Student: The target is an avidin family protein from an unclassified Sphingomonas.

Target sequence: MNAFVGSWVNDLGSEMMIARADPLSLPSSTLSHLRIEGTYRTCVGVENNGEFFPMTGFVTGDLITFCVSYNRIDDDGEHRSVCSWAGQYLPDQRVDGTFDQGDPLTSIRTLWHLVPTLSSPNHAAEYGWLLAHCGGNVFIKQN

Starting binder: GRFDFPHPELALLFNLLLFYAEDGNPEKFRGYSRAFAKNAGKAFRRASPEERERQRRTYFDVDAFFREDGLRLDGMDELLELVR

A model of the two together, with the target as the first chain:
């Protein structure tokens, strides 16, 4: 039984959809260790429809990490950035991380880190703080 | 970081704004400006009172950052009025 597969939505409306969770073989493992794959749908975009991006990551017990590559190419060039999340599955107050529930109170509490490409050496010197975009983000299990 | 964005999506939009401001693409800059203001407003309305104070500071700081270079973000006046 896998508590992580499914749709997880943050309070901005972005969706982390975990489509597959494949077991990994690890020594002395009483914990589930999974490779996860799916999509991340942003609620941000000029057209308001959202954009889908491939997502991959890992689960170790109640801990999760996943990442997304935001590669965009248009007439003005290519903008690249990556975002990673690391967090913890938090079931409702009566449930620990081993209890599989599609409960609305079930959440993954994460810290995210987003890094853009720096387009030139001048940007690296002046905009080094772009490498420090980080914060908290909570995803709630949908169905 | 210099800005305390509540969501990675806002950080992504900020970075796109910076990119298109440098490239001189005003149509894309305006589009991402509106997207930033729309999504910032959504995040603000869903935030706790404590989180709203942090977000207010962040959005005024973003506006000031671009104004220093003579740039105005479409939709930002409405956002700043909302969070004021």
């Amino acid at each position: 039984m896998n508590a992580f597969v499914g749709s997880w939505v943050n309070d901005l409306g972005s969706e982390m959809m975990i489509a597959r969770a494949d077991p990994l073989s690890l020594p002395s493992s009483t914990l589930s260790h999974l490779r996860i794959e799916g999509t991340y749908r942003t609620c941000v975009g000029v057209e308001n429809n959202g954009e889908f991006f491939p997502m991959t990551g890992f689960v170790t017990g109640d801990l999760i990490t996943f990442c997304v590559s935001y590669n965009r190419i248009d007439d003005d060039g290519e903008h690249r950035s990556v975002c990673s999340w690391a967090g913890q599955y938090l079931p409702d107050q009566r449930v620990d991380g081993t209890f599989d529930q599609g409960d609305p109170l079930t959440s993954i509490r994460t810290l995210w880190h987003l890094v853009p490409t720096l387009s030139s050496p001048n940007h690296a010197a002046e905009y080094g703080w772009l490498l420090a975009h980080c914060g908290g983000n909570v995803f709630i299990k949908q169905n | 970081g210099r800005f305390d964005f509540p969501h990675p999506e806002l950080a992504l939009l900020f970075n796109l704004l910076l990119f298109y401001a440098e490239d001189g693409n005003p149509e894309k800059f305006r589009g991402y400006s509106r997207a930033f203001a729309k999504n910032a407003g959504k995040a603000f309305r869903r935030a706790s009172p404590e989180e709203r104070e942090r977000q207010r500071r962040t959005y005024f700081d973003v506006d000031a950052f671009f104004r220093e270079d003579g740039l105005r973000l479409d939709g930002m006046d409405e956002l700043l009025e909302l969070v004021r």

Tutor: All structures and binding outcomes here are computational predictions, and none has been measured.

Student: What does L16E do in the binder's first helix?

Tutor: L16 rests against the target's R72 and H79. With glutamate, the variant is predicted to bind more tightly and becomes the running best. E16 forms a salt bridge with R72 and a hydrogen bond to H79, so an acid probably suits this polar patch better than leucine.

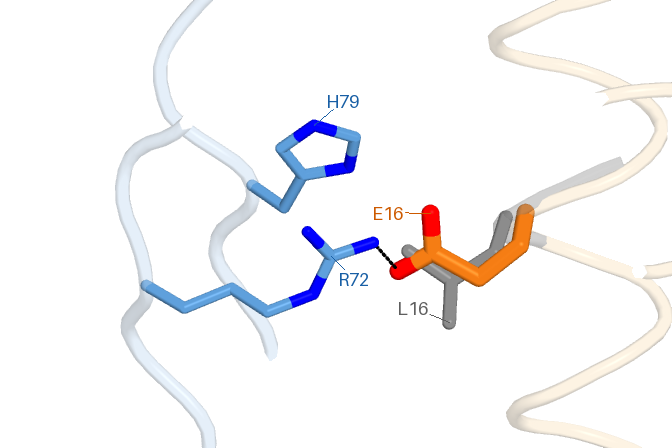
L16E beside target R72 and H79, with the old side chain gray, the new one orange and target residues blue. Dashes in these pictures mark polar contacts in a single prediction; the text goes by what most predictions agree on, which may be fewer bonds.

Student: And N15Q, next door?

Tutor: N15 touches target P116 and hydrogen-bonds to H133. Predicted binding is about the same, so asparagine stays. The longer amide keeps both contacts, which may explain the tie.

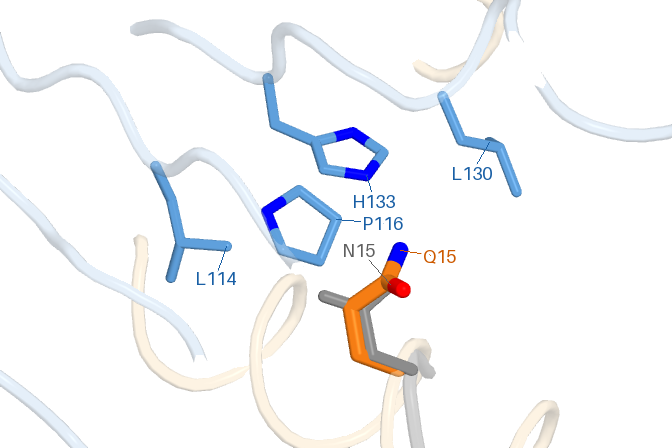
N15Q near target P116 and H133.

Student: What about L18V?

Tutor: L18, on the same helix, contacts target Y127. The variant is predicted to bind similarly and is set aside. Valine touches both Y127 and L131, apparently an equivalent hydrophobic fit.

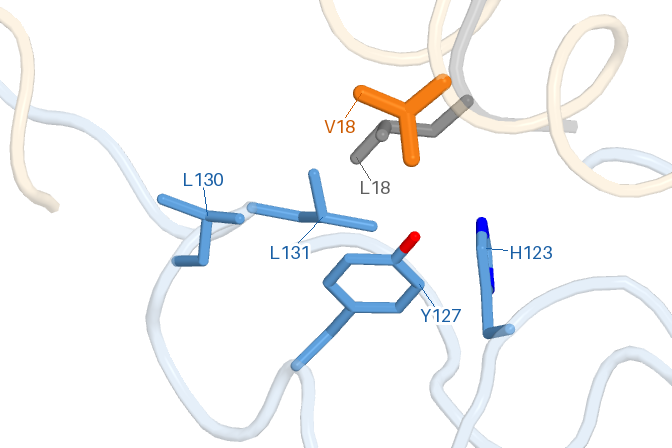
L18V near target Y127 and L131.

Student: How does N39R fare in the second helix?

Tutor: N39 lies against target V44. Predicted binding is weaker, so the substitution is dropped. Arginine reaches target L12 and C43 and hydrogen-bonds to the C43 backbone; these contacts don't explain the loss.

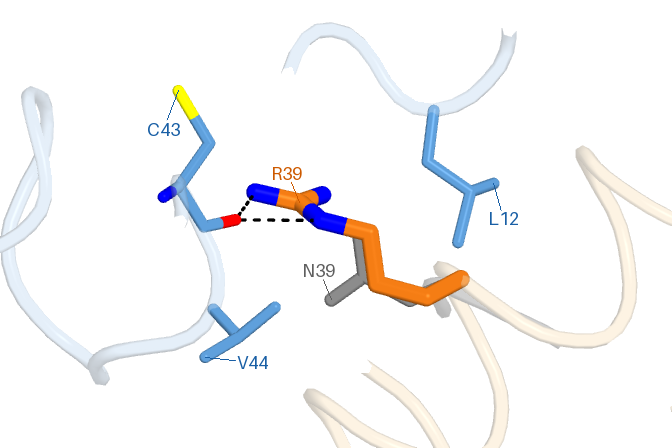
N39R near target L12, C43 and V44.

Student: What happens with D23K?

Tutor: D23, late in the first helix, has no lasting target contact. This variant is predicted to bind better and becomes the running best. Lysine lies against target D76, and replacing a negative charge with a positive one near that acid plausibly helps.

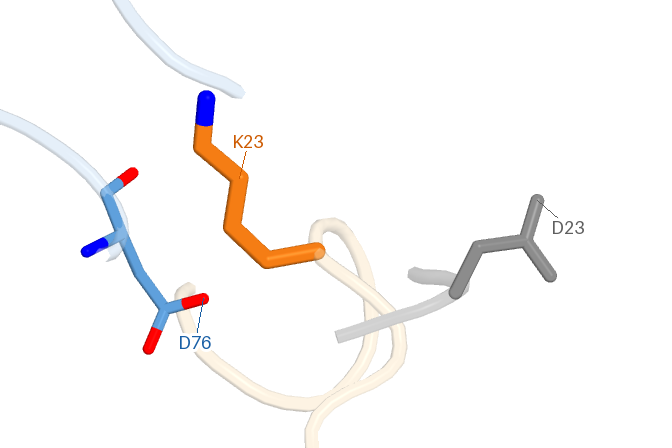
D23K near target D76, with the old binder laid onto the new pose.

Student: Suppose position 15 turns aromatic, with N15F?

Tutor: That replaces the amide touching target P116 and bonding to H133. Predicted binding hardly moves, and N15 remains. The ring meets target R80, S81 and P116, perhaps making up for the lost bond.

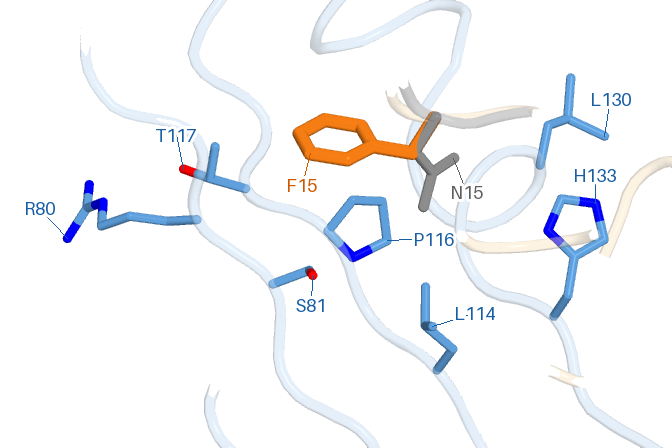
N15F near target R80, S81, P116 and H133.

Student: What of F5L, P6G and K23N together?

Tutor: In the binder's opening loop, F5 contacts target H133, and P6 grazes W112, G136 and N137; K23 meets D76. The variant is predicted to bind about as well and isn't kept. L5, G6 and N23 only brush the target, so the old contacts may be dispensable, though opposing effects could cancel.

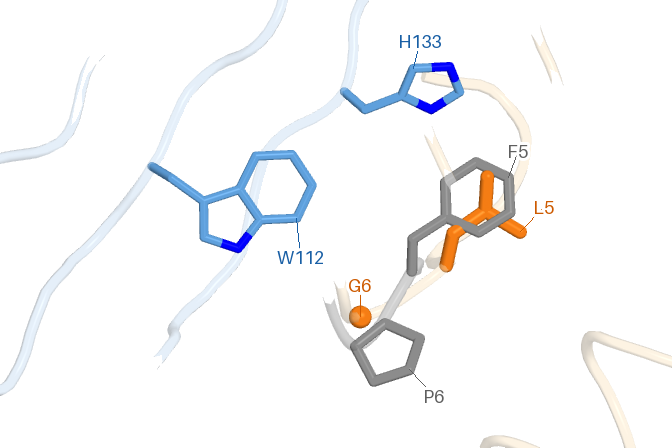
F5L and P6G near target W112 and H133.

Student: And L10M, N39H and R46L?

Tutor: L10 skims target L12, N39 touches target L12 and V44, and R46 hydrogen-bonds to the target's D11 backbone. Predicted binding is essentially unchanged, and the running best stands. M10 has no stable contact, H39 keeps V44, and L46 touches D11 without the bond, which therefore seems inessential.

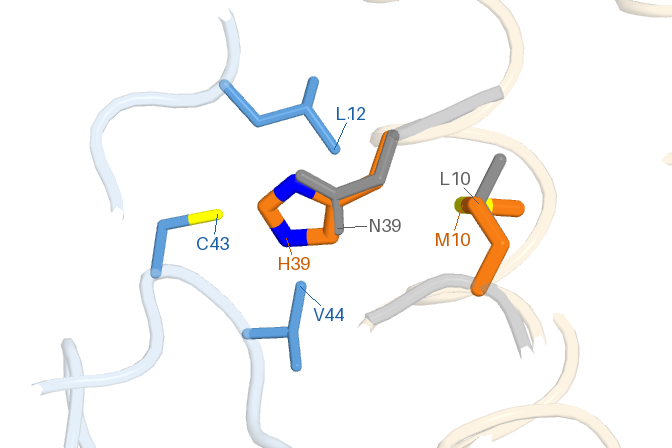
N39H and L10M near target L12, C43 and V44.

Student: Does F3L matter?

Tutor: In the running best, this loop residue has no consistent target partner. Predicted binding stays level, so F3 remains. Leucine only grazes target H133, probably too lightly to count.

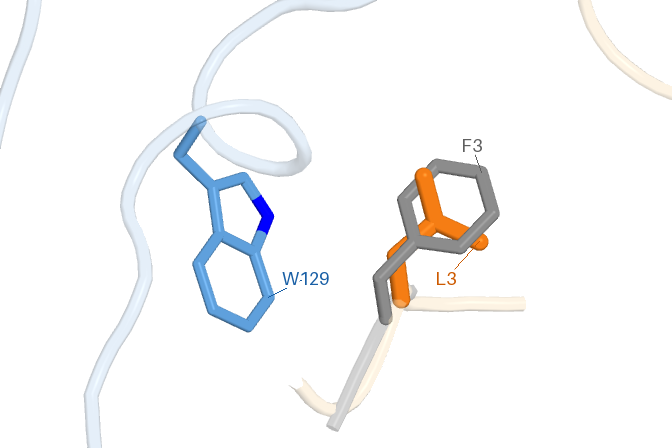
F3L with target W129.

Student: What about shortening an acid with E9D?

Tutor: E9, in the first helix, hydrogen-bonds to target N10, S14 and Y40 and touches T42 and V44. The variant is predicted to bind comparably, and E9 stays. Aspartate retains the S14 and Y40 bonds and the V44 contact, which may suffice.

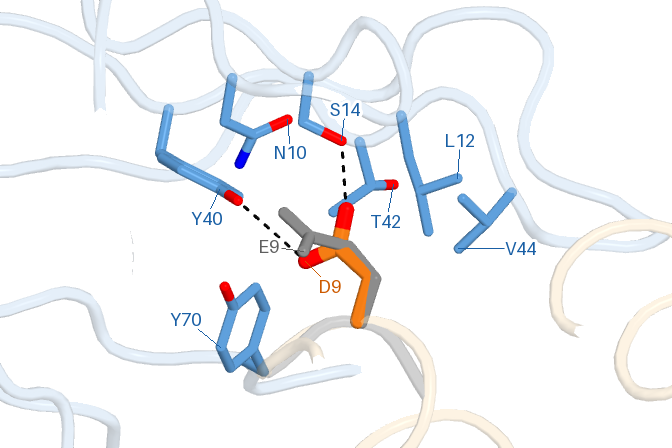
E9D near target N10, S14, Y40 and V44.

Student: And N39P?

Tutor: N39 sits against target L12 and V44. Predicted binding is much the same, so proline isn't adopted. It can strain a helix, but here it keeps both contacts, suggesting the amide is unnecessary.

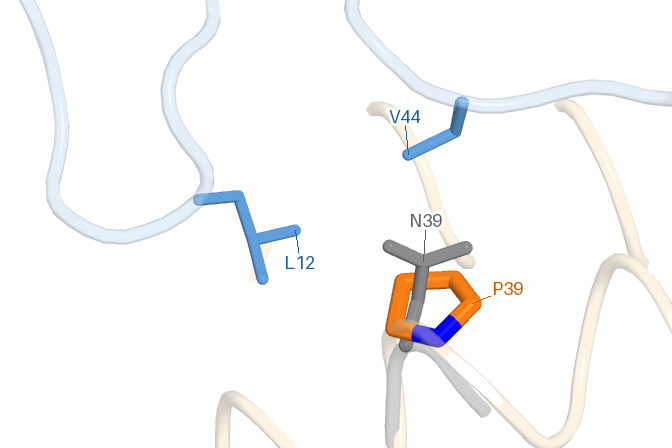
N39P near target L12 and V44.

Student: How do L10K, K23H and A43E do together?

Tutor: L10 and the second helix's A43 lightly touch target L12, while K23 contacts D76. This variant is predicted to bind far more weakly and is discarded. K10 finds no steady partner, H23 bonds to the D76 backbone, and E43 presses against target L12. New charges near that hydrophobic residue could be costly, but no single substitution can be blamed.

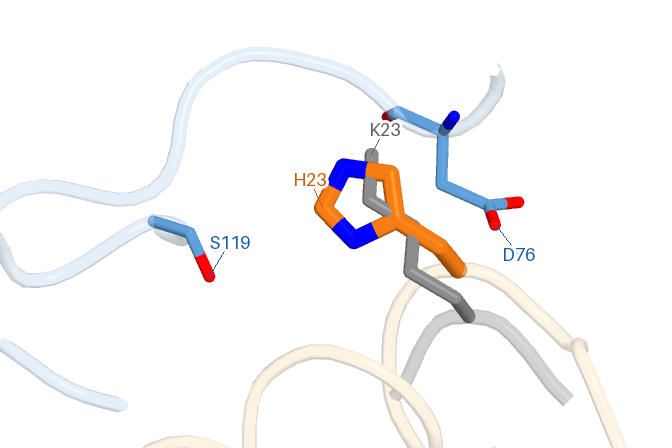
K23H near target D76 and S119.

Student: What about L18F, G31R and N39Y?

Tutor: L18 now lacks a stable target contact, G31 in the second helix grazes target V46, and N39 touches target L12 and V44. Predicted binding is stronger, making this the running best. F18 lies against target Y127, L130 and L131, and R31 against V46. Y39 covers target L12, C43 and V44 and bonds to the C43 backbone. Broader packing may help, but the credit can't be divided, and arginine at 39 makes similar contacts with weaker predicted binding.

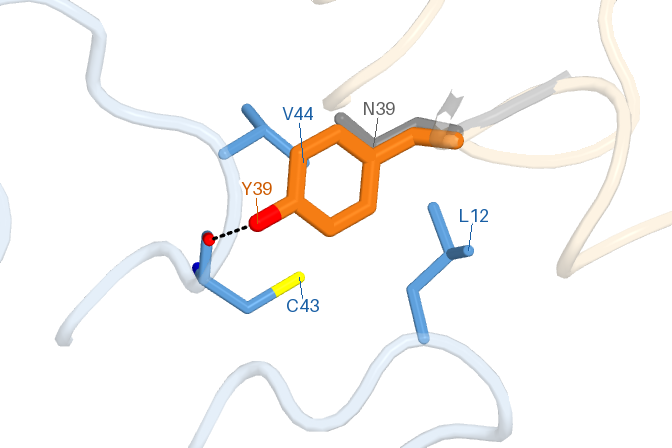
N39Y near target L12, C43 and V44.

Student: What does F19K do?

Tutor: F19, in the first helix, rests across target D76, G77 and H79. The variant is predicted to bind much worse, so F19 stays. Lysine hydrogen-bonds to H79 but loses the ring's packing. Despite the nearby acid, this spot seems to need a broad nonpolar face.

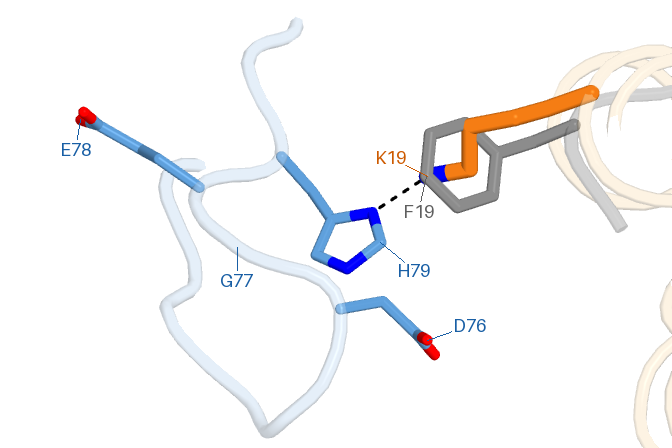
F19K near target D76, G77 and H79.

Student: And N15F on this running best?

Tutor: Here N15 hydrogen-bonds to target H133 and the L131 backbone. Predicted binding again changes little, and N15 is retained. Phenylalanine contacts target P116, T117 and L131, possibly an even trade of hydrogen bonds for packing.

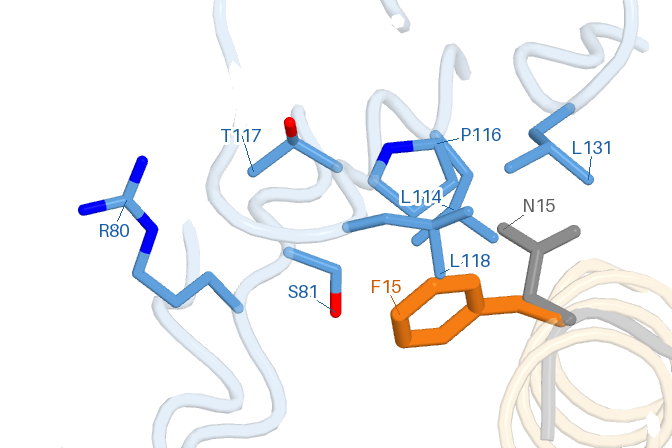
N15F near target P116, T117 and L131.

Student: How about R2L in the opening loop?

Tutor: R2 leans on target L130. The variant is predicted to bind about equally and isn't carried forward. Leucine keeps that contact, and its backbone bonds to target L130 and H133, so the charge appears unimportant.

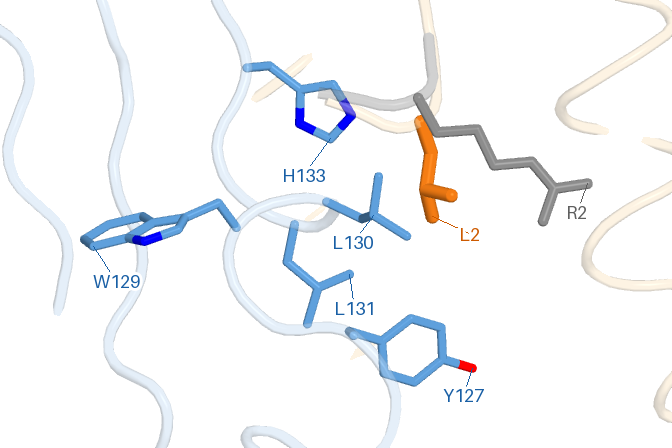
R2L near target L130 and H133.

Student: And F18V?

Tutor: F18 contacts target Y127, L130 and L131. Predicted binding holds roughly steady, and F18 stays. Valine touches only L131, suggesting that the ring's extra reach contributes little.

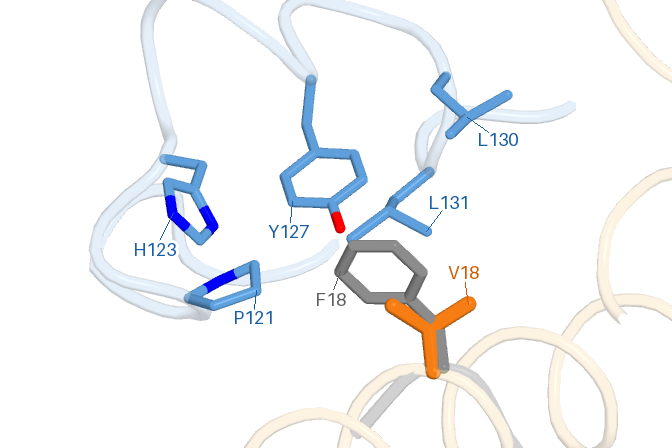
F18V near target Y127, L130 and L131.

Student: Which design is best overall?

Tutor: The one carrying L16E, L18F, D23K, G31R and N39Y. It is predicted to bind far more tightly than the start, with a confidently modelled interface.

Final binder: GRFDFPHPELALLFNELFFYAEKGNPEKFRRYSRAFAKYAGKAFRRASPEERERQRRTYFDVDAFFREDGLRLDGMDELLELVR

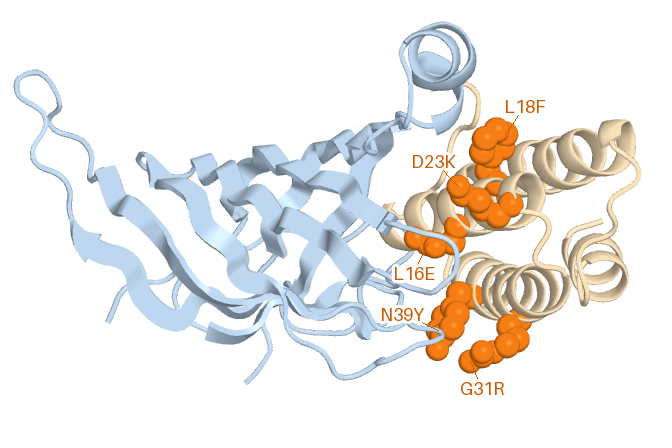
The final complex, with the target pale blue, the binder pale orange and side chains that differ from the start as orange spheres.

Student: So what does this target want from a binder?

Tutor: The predictions favor a first helix with an acid at 16 facing target R72 and H79, an aromatic ring at 19 across D76, G77 and H79, and lysine over aspartate at 23 near D76. An acid of either length at 9 serves target S14 and Y40. Binder P8, F14 and Y20 also line the interface, though no variant tests them.

In the second helix, they favor R31 and Y39 against the target's C43 to V46 loop, although the evidence comes only in combination with F18. Position 18 accepts small or large hydrophobic side chains, and 2, 3 and 15 tolerate the substitutions tried. The predictions argue against lysine at 19, arginine at 39, and the combination of L10K, K23H and A43E, even though each brings a new hydrogen bond.